The site on this target, a DUF4354 family protein from Pseudomonas aeruginosa (possibly one domain of it), sets greasy and charged chemistry side by side. Valines, a phenylalanine and an isoleucine on its β-strands call for apolar cover, while several aspartates and a lysine close by need polar or charged partners. A binder had to satisfy both at once. The binder here was a nanobody. Its structures and binding calls were all computed, each call resting on a score of the modelled interface, and nothing was measured. Residues are numbered sequentially along each chain.

Target: PPAISRFFTLLPLGISHPLSVFARQGDKGSVSVGDKHFRTQAFKVRLVNAAKSEISLKNSCLVAQSAAGQSFRLDTVDEELTADTLKPGASVEGDAIFASEDDAVYGASLVRLSDRCK

Starting nanobody: QVQLQESGGGSVQAGGSLKLSCAASGRTSRLMLMGWFRQAPGQDREFVATIWRSGITNYADSVKGRFTISRDNAKNTGYLQMNSLKPEDTAVYYCAALQWGQTGFSEDDAYWGQGTQVTVSS

In silico complex, binder last:
Amino acid sequence: PPAISRFFTLLPLGISHPLSVFARQGDKGSVSVGDKHFRTQAFKVRLVNAAKSEISLKNSCLVAQSAAGQSFRLDTVDEELTADTLKPGASVEGDAIFASEDDAVYGASLVRLSDRCK
Amino acid sequence: QVQLQESGGGSVQAGGSLKLSCAASGRTSRLMLMGWFRQAPGQDREFVATIWRSGITNYADSVKGRFTISRDNAKNTGYLQMNSLKPEDTAVYYCAALQWGQTGFSEDDAYWGQGTQVTVSS
Repeated sequence: PPAISRFFTLLPLGISHPLSVFARQGDKGSVSVGDKHFRTQAFKVRLVNAAKSEISLKNSCLVAQSAAGQSFRLDTVDEELTADTLKPGASVEGDAIFASEDDAVYGASLVRLSDRCK
Repeated sequence: QVQLQESGGGSVQAGGSLKLSCAASGRTSRLMLMGWFRQAPGQDREFVATIWRSGITNYADSVKGRFTISRDNAKNTGYLQMNSLKPEDTAVYYCAALQWGQTGFSEDDAYWGQGTQVTVSS
């Protein structure tokens, strides 16, 4: 593989690749609770395992980020995106919804997987 | 599509504690918010507490420091721990929930339980 500007994840000789996350903004929403007005941003998310080995998703979670670097934790997600594993060559897709107390979540433009899911 | 069933209500002396539970069933994967509301006789239904699936909470000022809302997403169950109960907490307590796409806790736009009575004696 080309020695590109980022580090490879070093795996057993040539047998797996990182999971790819594709995401597009979906519908915006809002919710009133007491005197507060929360905003929600849906993303249409597709997870693709192009590797030759099964990938575990058990300790992973989706995080949305804005261009300014603010992160938003997943609030709700379609069941298809909650799979424990993803077989070689498989993909899953569904909606993932993120929220904030203000309109900051509307600026979210990027979704990634994280291993820090608290 | 979603059914809510409360439990844990009852009678207690002032200063006592109760824990309410709300089990959700049906199409629960998109339950965004769970919450508790209460209604005393002759009063409008009053917001008590809500919790997002992510764990973010909101409380009415009248219950802050005394009540704690929580949820177990694996069991699709919400809880309201009520400590330091006062006679003015006497009401029917309703569990409520919102799915993604719903905008607020109204009779027409949210899911509601049947209510459970809480009575606090002086």

In the starting model, CDR1 set R30 in salt bridges with the target's D78 and D95, M32 against T76 and L33 against V31. In CDR2, T50 touched V33, W52 covered V31, F38, T40, D75 and A99, and N58 hydrogen-bonded to K36. R53 and S54 both bonded to D75. W100 in CDR3 sat against D27, A42 and I97, and the framework residue F47 lay on V33 and G34. This was the first template.

The first variant carried S29D and M32W in CDR1 and Q102L in CDR3. What this trio produced, where the target was concerned, was predicted to be much weaker binding. M32 had covered T76, while S29 and Q102 had only grazed the target. The model gave no reliable placement for the new side chains. One likely factor was S29D, which added negative charge near an aspartate-rich surface. The template stayed as it was.

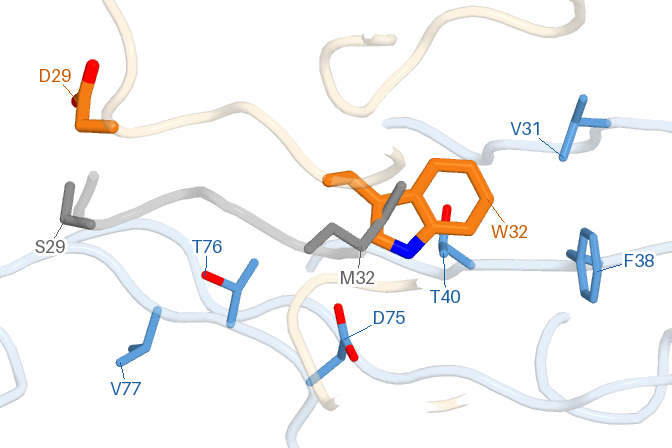
S29D and M32W in CDR1, with the target's V31, F38, T40, D75, T76 and V77; old side chains are gray, new ones orange and target residues blue. Throughout, dashed lines are the polar contacts of just the one model drawn; only those that persist from model to model count as bonds in the text.

The next variant paired R53S in CDR2 with W100F in CDR3. It was predicted to engage the target more strongly than the template did, and it became the new template. R53 had used its backbone to bond D75 and had rested on D75 and T76; S53 bonded the backbone of D75 through its side chain. F100 kept W100's contacts with D27, A42 and I97 and added T40. Perhaps the smaller aromatic ring fitted this apolar patch better, though the two mutations were never separated.

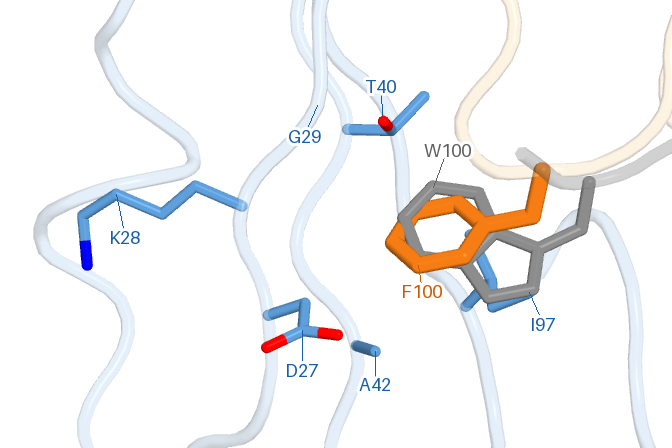
W100F in CDR3, with the target's D27, K28, G29, T40, A42 and I97.

R30K, T50W and W52S came together, one in CDR1 and two in CDR2. The set was predicted to improve binding, and it was carried forward. K30 kept both salt bridges, to D78 and D95. W50 reached V33, K36, H37 and F38, where T50 had touched only V33, and its side chain bonded the backbone of V33. S52 gave up V31 but held F38 and hydrogen-bonded to D75. The binder also shifted, bringing M32 and L33 onto F38. A plausible reason is that the large aromatic at 50 covered more of the apolar strand surface, but the credit belongs to the set.

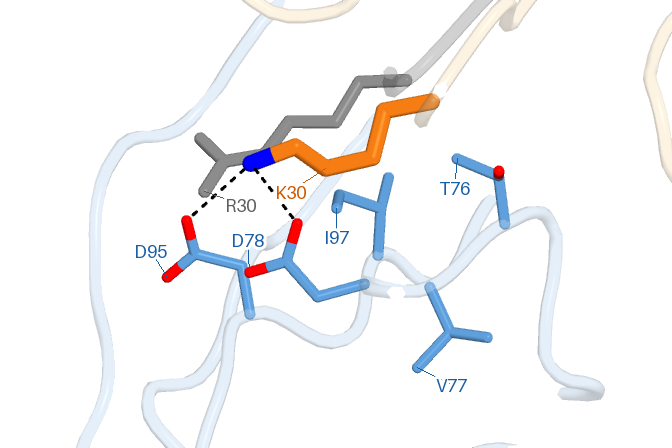
R30K in CDR1, with the target's T76, V77, D78, D95 and I97.

F100L was made alone. What it produced, where the target was concerned, was predicted to be much weaker binding. F100 had been lying on A42 and I97, and with leucine there the model lost its confident placement. Leucine is apolar too, so the flat aromatic ring itself probably mattered. The template kept F100.

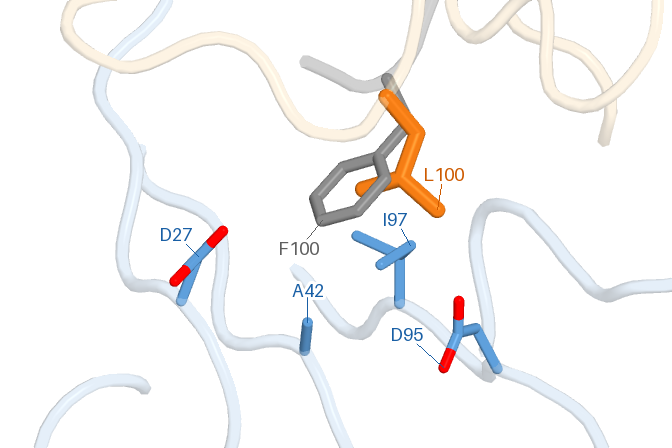
F100L in CDR3, with the target's D27, A42, D95 and I97.

The L33F and N58R variant was predicted to engage the target far less strongly than the template did, and was dropped. L33 had covered V31 and F38; N58 had bonded the backbone of V33 through its side chain and rested on K36. No trustworthy pose came back. Arginine beside the target's K36 would set two positive charges together, a likely penalty, but L33F could have done harm as well.

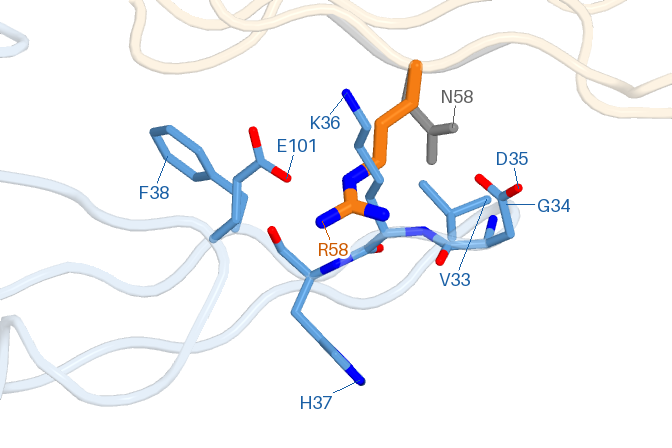
N58R in CDR2, the variant laid onto the earlier design's pose, with the target's V33, G34, D35, K36, H37, F38 and E101.

K30R, S52W and N58Y together were predicted to weaken binding greatly, so the template stood. R30 still bridged D78 and D95, and W52 spread over F38, T40, D75 and A99. Yet the binder moved: M32 and L33 left F38, and the side-chain bonds from W50 and N58 to the backbone of V33 disappeared. Crowding from the added bulk in CDR2 may have forced the shift.

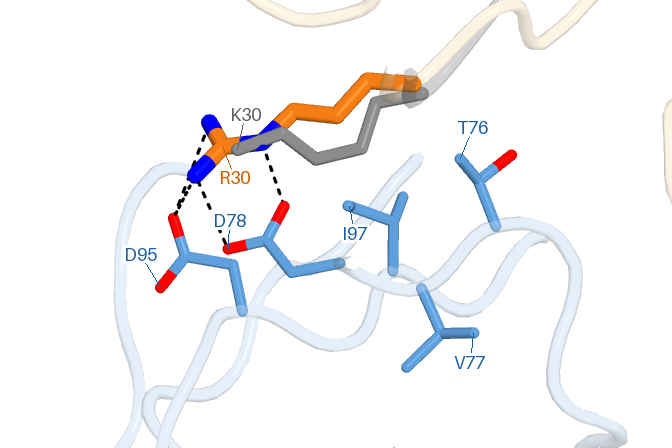
K30R in CDR1, with the target's T76, V77, D78, D95 and I97.

K30R and N58Y returned, this time with W50T. What the three produced, where the target was concerned, was predicted to be weaker binding, and the template was unchanged. Y58 gained a good deal, touching V33, K36, H37, F38 and E101 and bonding the backbone of H37. T50 kept only V33, however, and the binder's K64 swapped a salt bridge with D35 for a position near the like-charged K36. The gains at 58 apparently did not repay the losses elsewhere.

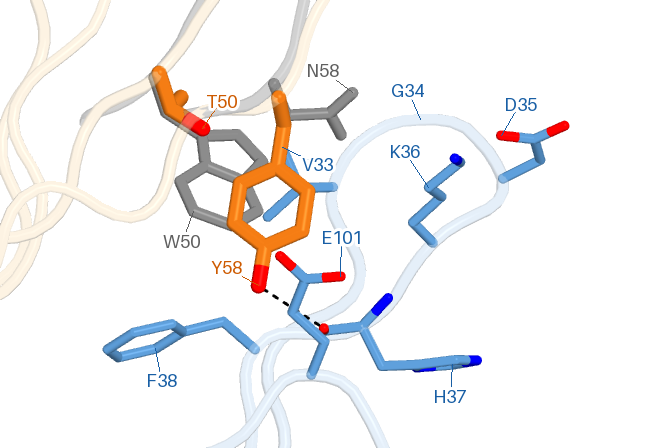
W50T and N58Y in CDR2, with the target's V33, G34, D35, K36, H37, F38 and E101.

The N58Y variant, now on its own, was predicted to engage the target far less strongly than the template did. N58 had met K36 and the backbone of V33; Y58 had no dependable placement. Tyrosine is much larger than asparagine, and with W50 still present there was probably too little room for it. N58 stayed.

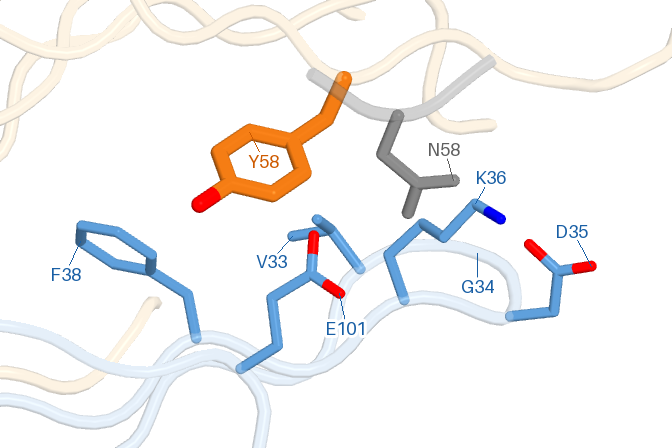
N58Y in CDR2, with the target's V33, G34, D35, K36, F38 and E101.

L33G was predicted to weaken binding severely. L33 had been covering V31 and F38 from CDR1. Glycine has no side chain to do that, which is the simplest explanation for the loss of a confident model. The template kept its leucine.

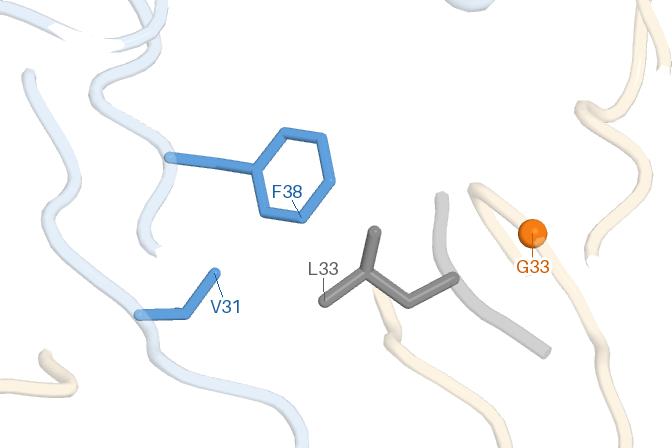
L33G in CDR1, with the target's V31 and F38.

S52G and S53P changed neighbouring CDR2 residues. What they produced, where the target was concerned, was predicted to be much weaker binding, and neither was kept. S52 had touched F38 and bonded D75, while S53 had bonded D75 through both backbone and side chain. The model could not settle the altered loop. Glycine at 52 removed a side chain that had been in use, though S53P may have been as much to blame.

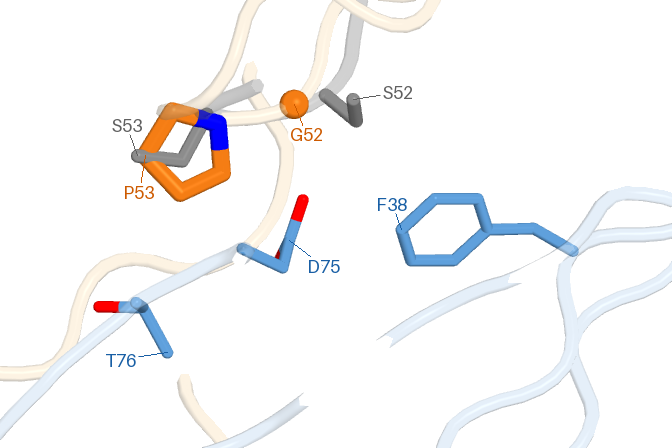
S52G and S53P in CDR2, with the target's F38, D75 and T76.

The S53A and T57S variant was predicted to engage the target about as strongly as the template did, which was retained. A53 still rested on D75 but lost both of S53's hydrogen bonds to it. S57 kept the backbone bond to K36 that T57 had made. The bonds at 53 seemed to add little beyond what a small side chain offered.

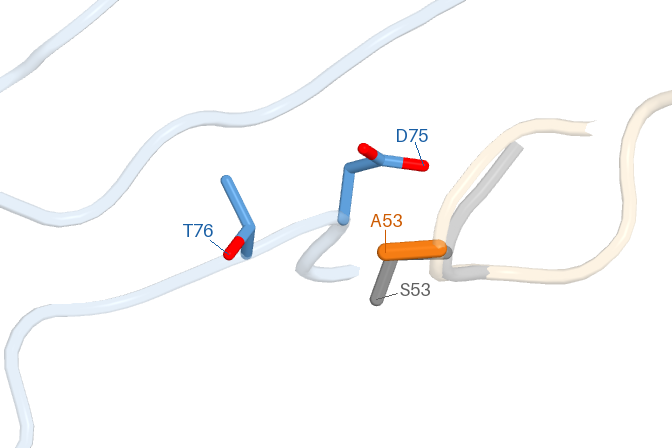
S53A in CDR2, with the target's D75 and T76.

I56T in CDR2 and F100Y in CDR3 were predicted to weaken binding by a wide margin, and the template held. I56 had lain against F38 and E101, and F100 against A42 and I97; neither replacement was placed with confidence. Both mutations brought a hydroxyl to a largely apolar spot, a probable cost, but their effects cannot be told apart.

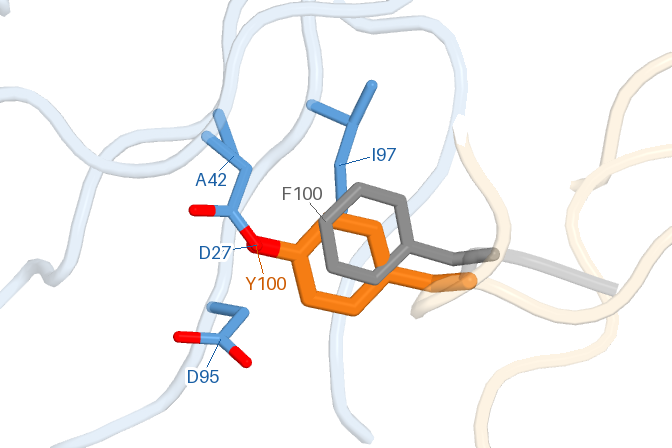
F100Y in CDR3, with the target's D27, A42, D95 and I97.

M32L and L33M were neighbours in CDR1. What they produced, where the target was concerned, was predicted to be much weaker binding, so both were discarded. L32 turned to I97 and M33 only brushed V33, whereas M32 and L33 had both covered F38. W50 lost H37 and its bond to the backbone of V33. Poorer apolar cover of F38 is the likeliest reason.

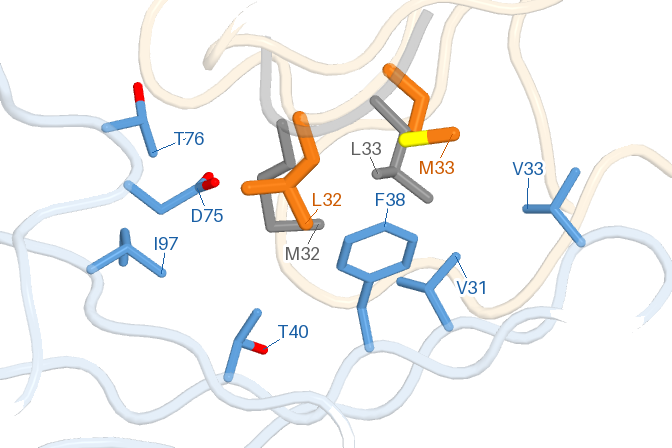
M32L and L33M in CDR1, with the target's V31, V33, F38, T40, D75, T76 and I97.

The L33T and S52T variant was predicted to engage the target far less strongly than the template did, and went no further. L33 had covered V31 and F38; S52 had touched F38 and bonded D75. The new pose was not credible. Threonine at 33 is shorter and more polar than leucine, a poor match for that greasy patch, though S52T could have contributed.

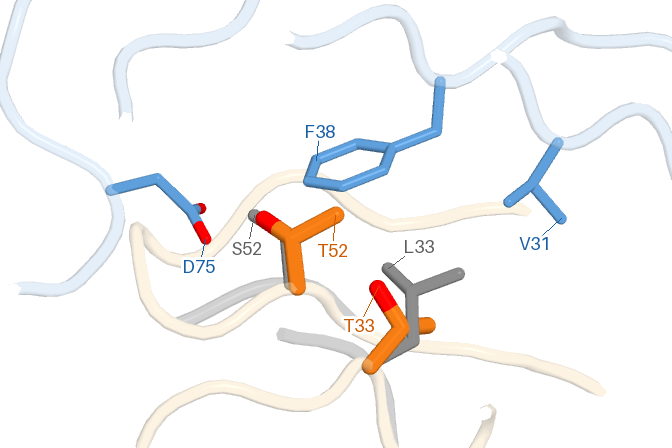
L33T in CDR1 and S52T in CDR2, the variant laid onto the earlier design's pose, with the target's V31, F38 and D75.

L98I, a single mutation in CDR3, was predicted to improve binding, and it entered the template. The contacts do not explain why. L98 had rested on V31, which I98 merely skimmed. M32 gained T76 and S53 a side-chain bond to T76, but W50 and S53 lost their side-chain bonds to the backbones of V33 and D75.

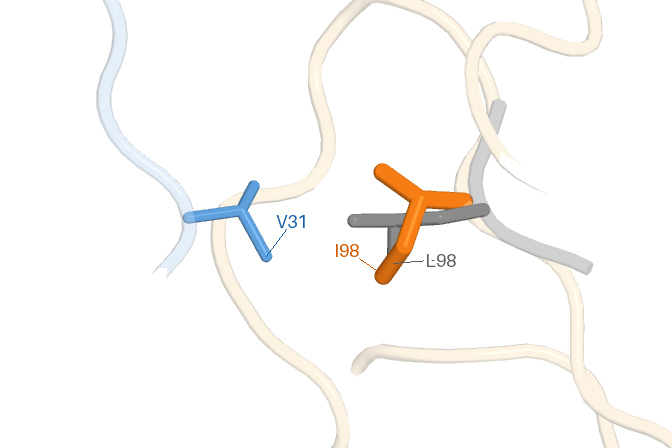
L98I in CDR3, with the target's V31.

S52N and Y59Q, both in CDR2, were tried next. What they produced, where the target was concerned, was predicted to be much weaker binding, and the template was left alone. S52 had touched F38 and bonded D75; Y59 had only skirted K36. With no confident model of the pair, the contacts could not show which mutation did the damage.

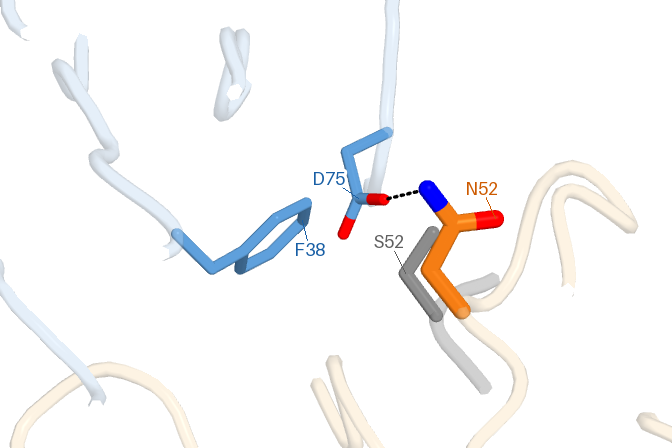
S52N in CDR2, with the target's F38 and D75.

The S53G variant was predicted to engage the target less strongly than the template did, so S53 remained. S53 had rested on D75 and bonded T76; G53 kept only a backbone bond to D75. K30 and M32 also let go of T76, outweighing a new bond from S29 to D78. The missing side chain is the likely cause, since alanine had roughly held its own here.

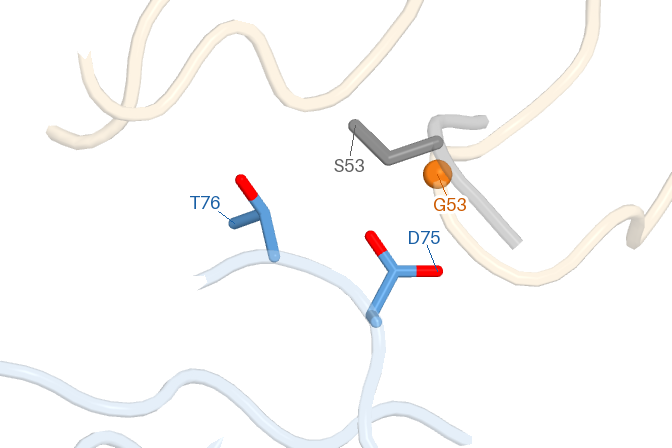
S53G in CDR2, with the target's D75 and T76.

I98W and F100L, both in CDR3, were predicted to weaken binding drastically, and the template was not altered. W98 found no lasting contact with the target. L100 held I97 but lost A42 and D95, and M32 came away from F38. F100L had already been costly by itself, so loss of the aromatic ring may be reason enough; I98W was never tested alone.

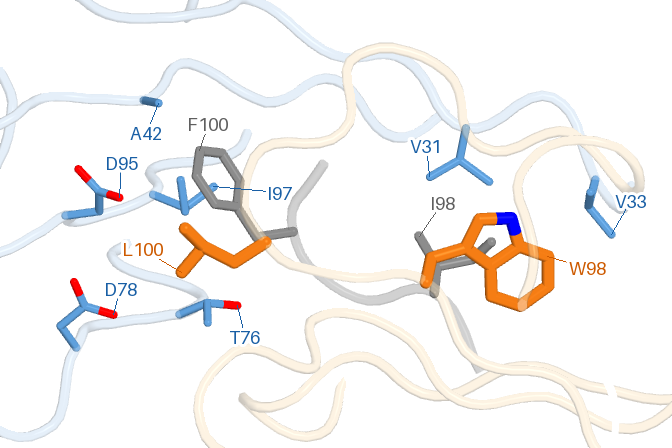
I98W and F100L in CDR3, with the target's V31, V33, A42, T76, D78, D95 and I97.

The best design overall was therefore the template that L98I had completed. It differed from the starting nanobody by R30K, T50W, W52S, R53S, L98I and W100F, and was predicted to bind far more strongly.

Final nanobody: QVQLQESGGGSVQAGGSLKLSCAASGRTSKLMLMGWFRQAPGQDREFVAWISSSGITNYADSVKGRFTISRDNAKNTGYLQMNSLKPEDTAVYYCAAIQFGQTGFSEDDAYWGQGTQVTVSS

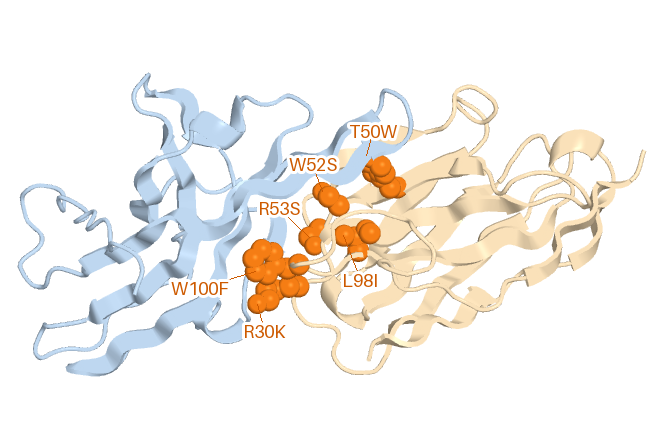
The whole final complex, target pale blue and binder pale orange, with the side chains that differ from the start as orange spheres.

For this target, the predictions favor a binder that covers the apolar strands closely and answers the aspartates around them. Position 100 wants phenylalanine against A42 and I97: leucine failed there alone, and tyrosine failed alongside I56T. Position 33 wants leucine over V31 and F38; glycine was costly alone, and phenylalanine, methionine and threonine all sat in much weaker combinations. Tryptophan at 50 suits V33, K36, H37 and F38, though it was never isolated. Position 30 needs a positive charge for D78 and D95, with lysine against arginine unresolved.

Around D75, small residues look best. Serine at 52 reaches both D75 and F38, and every replacement tried there came in a much weaker combination. S54, never varied, bonds D75 throughout the confident models of the start and final designs. Position 53 tolerates serine or, apparently, alanine, but not glycine. Asparagine at 58 should stay beside K36: tyrosine was harmful alone, and arginine risks charge repulsion. Isoleucine at 98 is favored for reasons the contacts leave open. Above all, the predictions advise against adding bulk beside W50, polar groups over the greasy strands, or negative charge near the aspartates.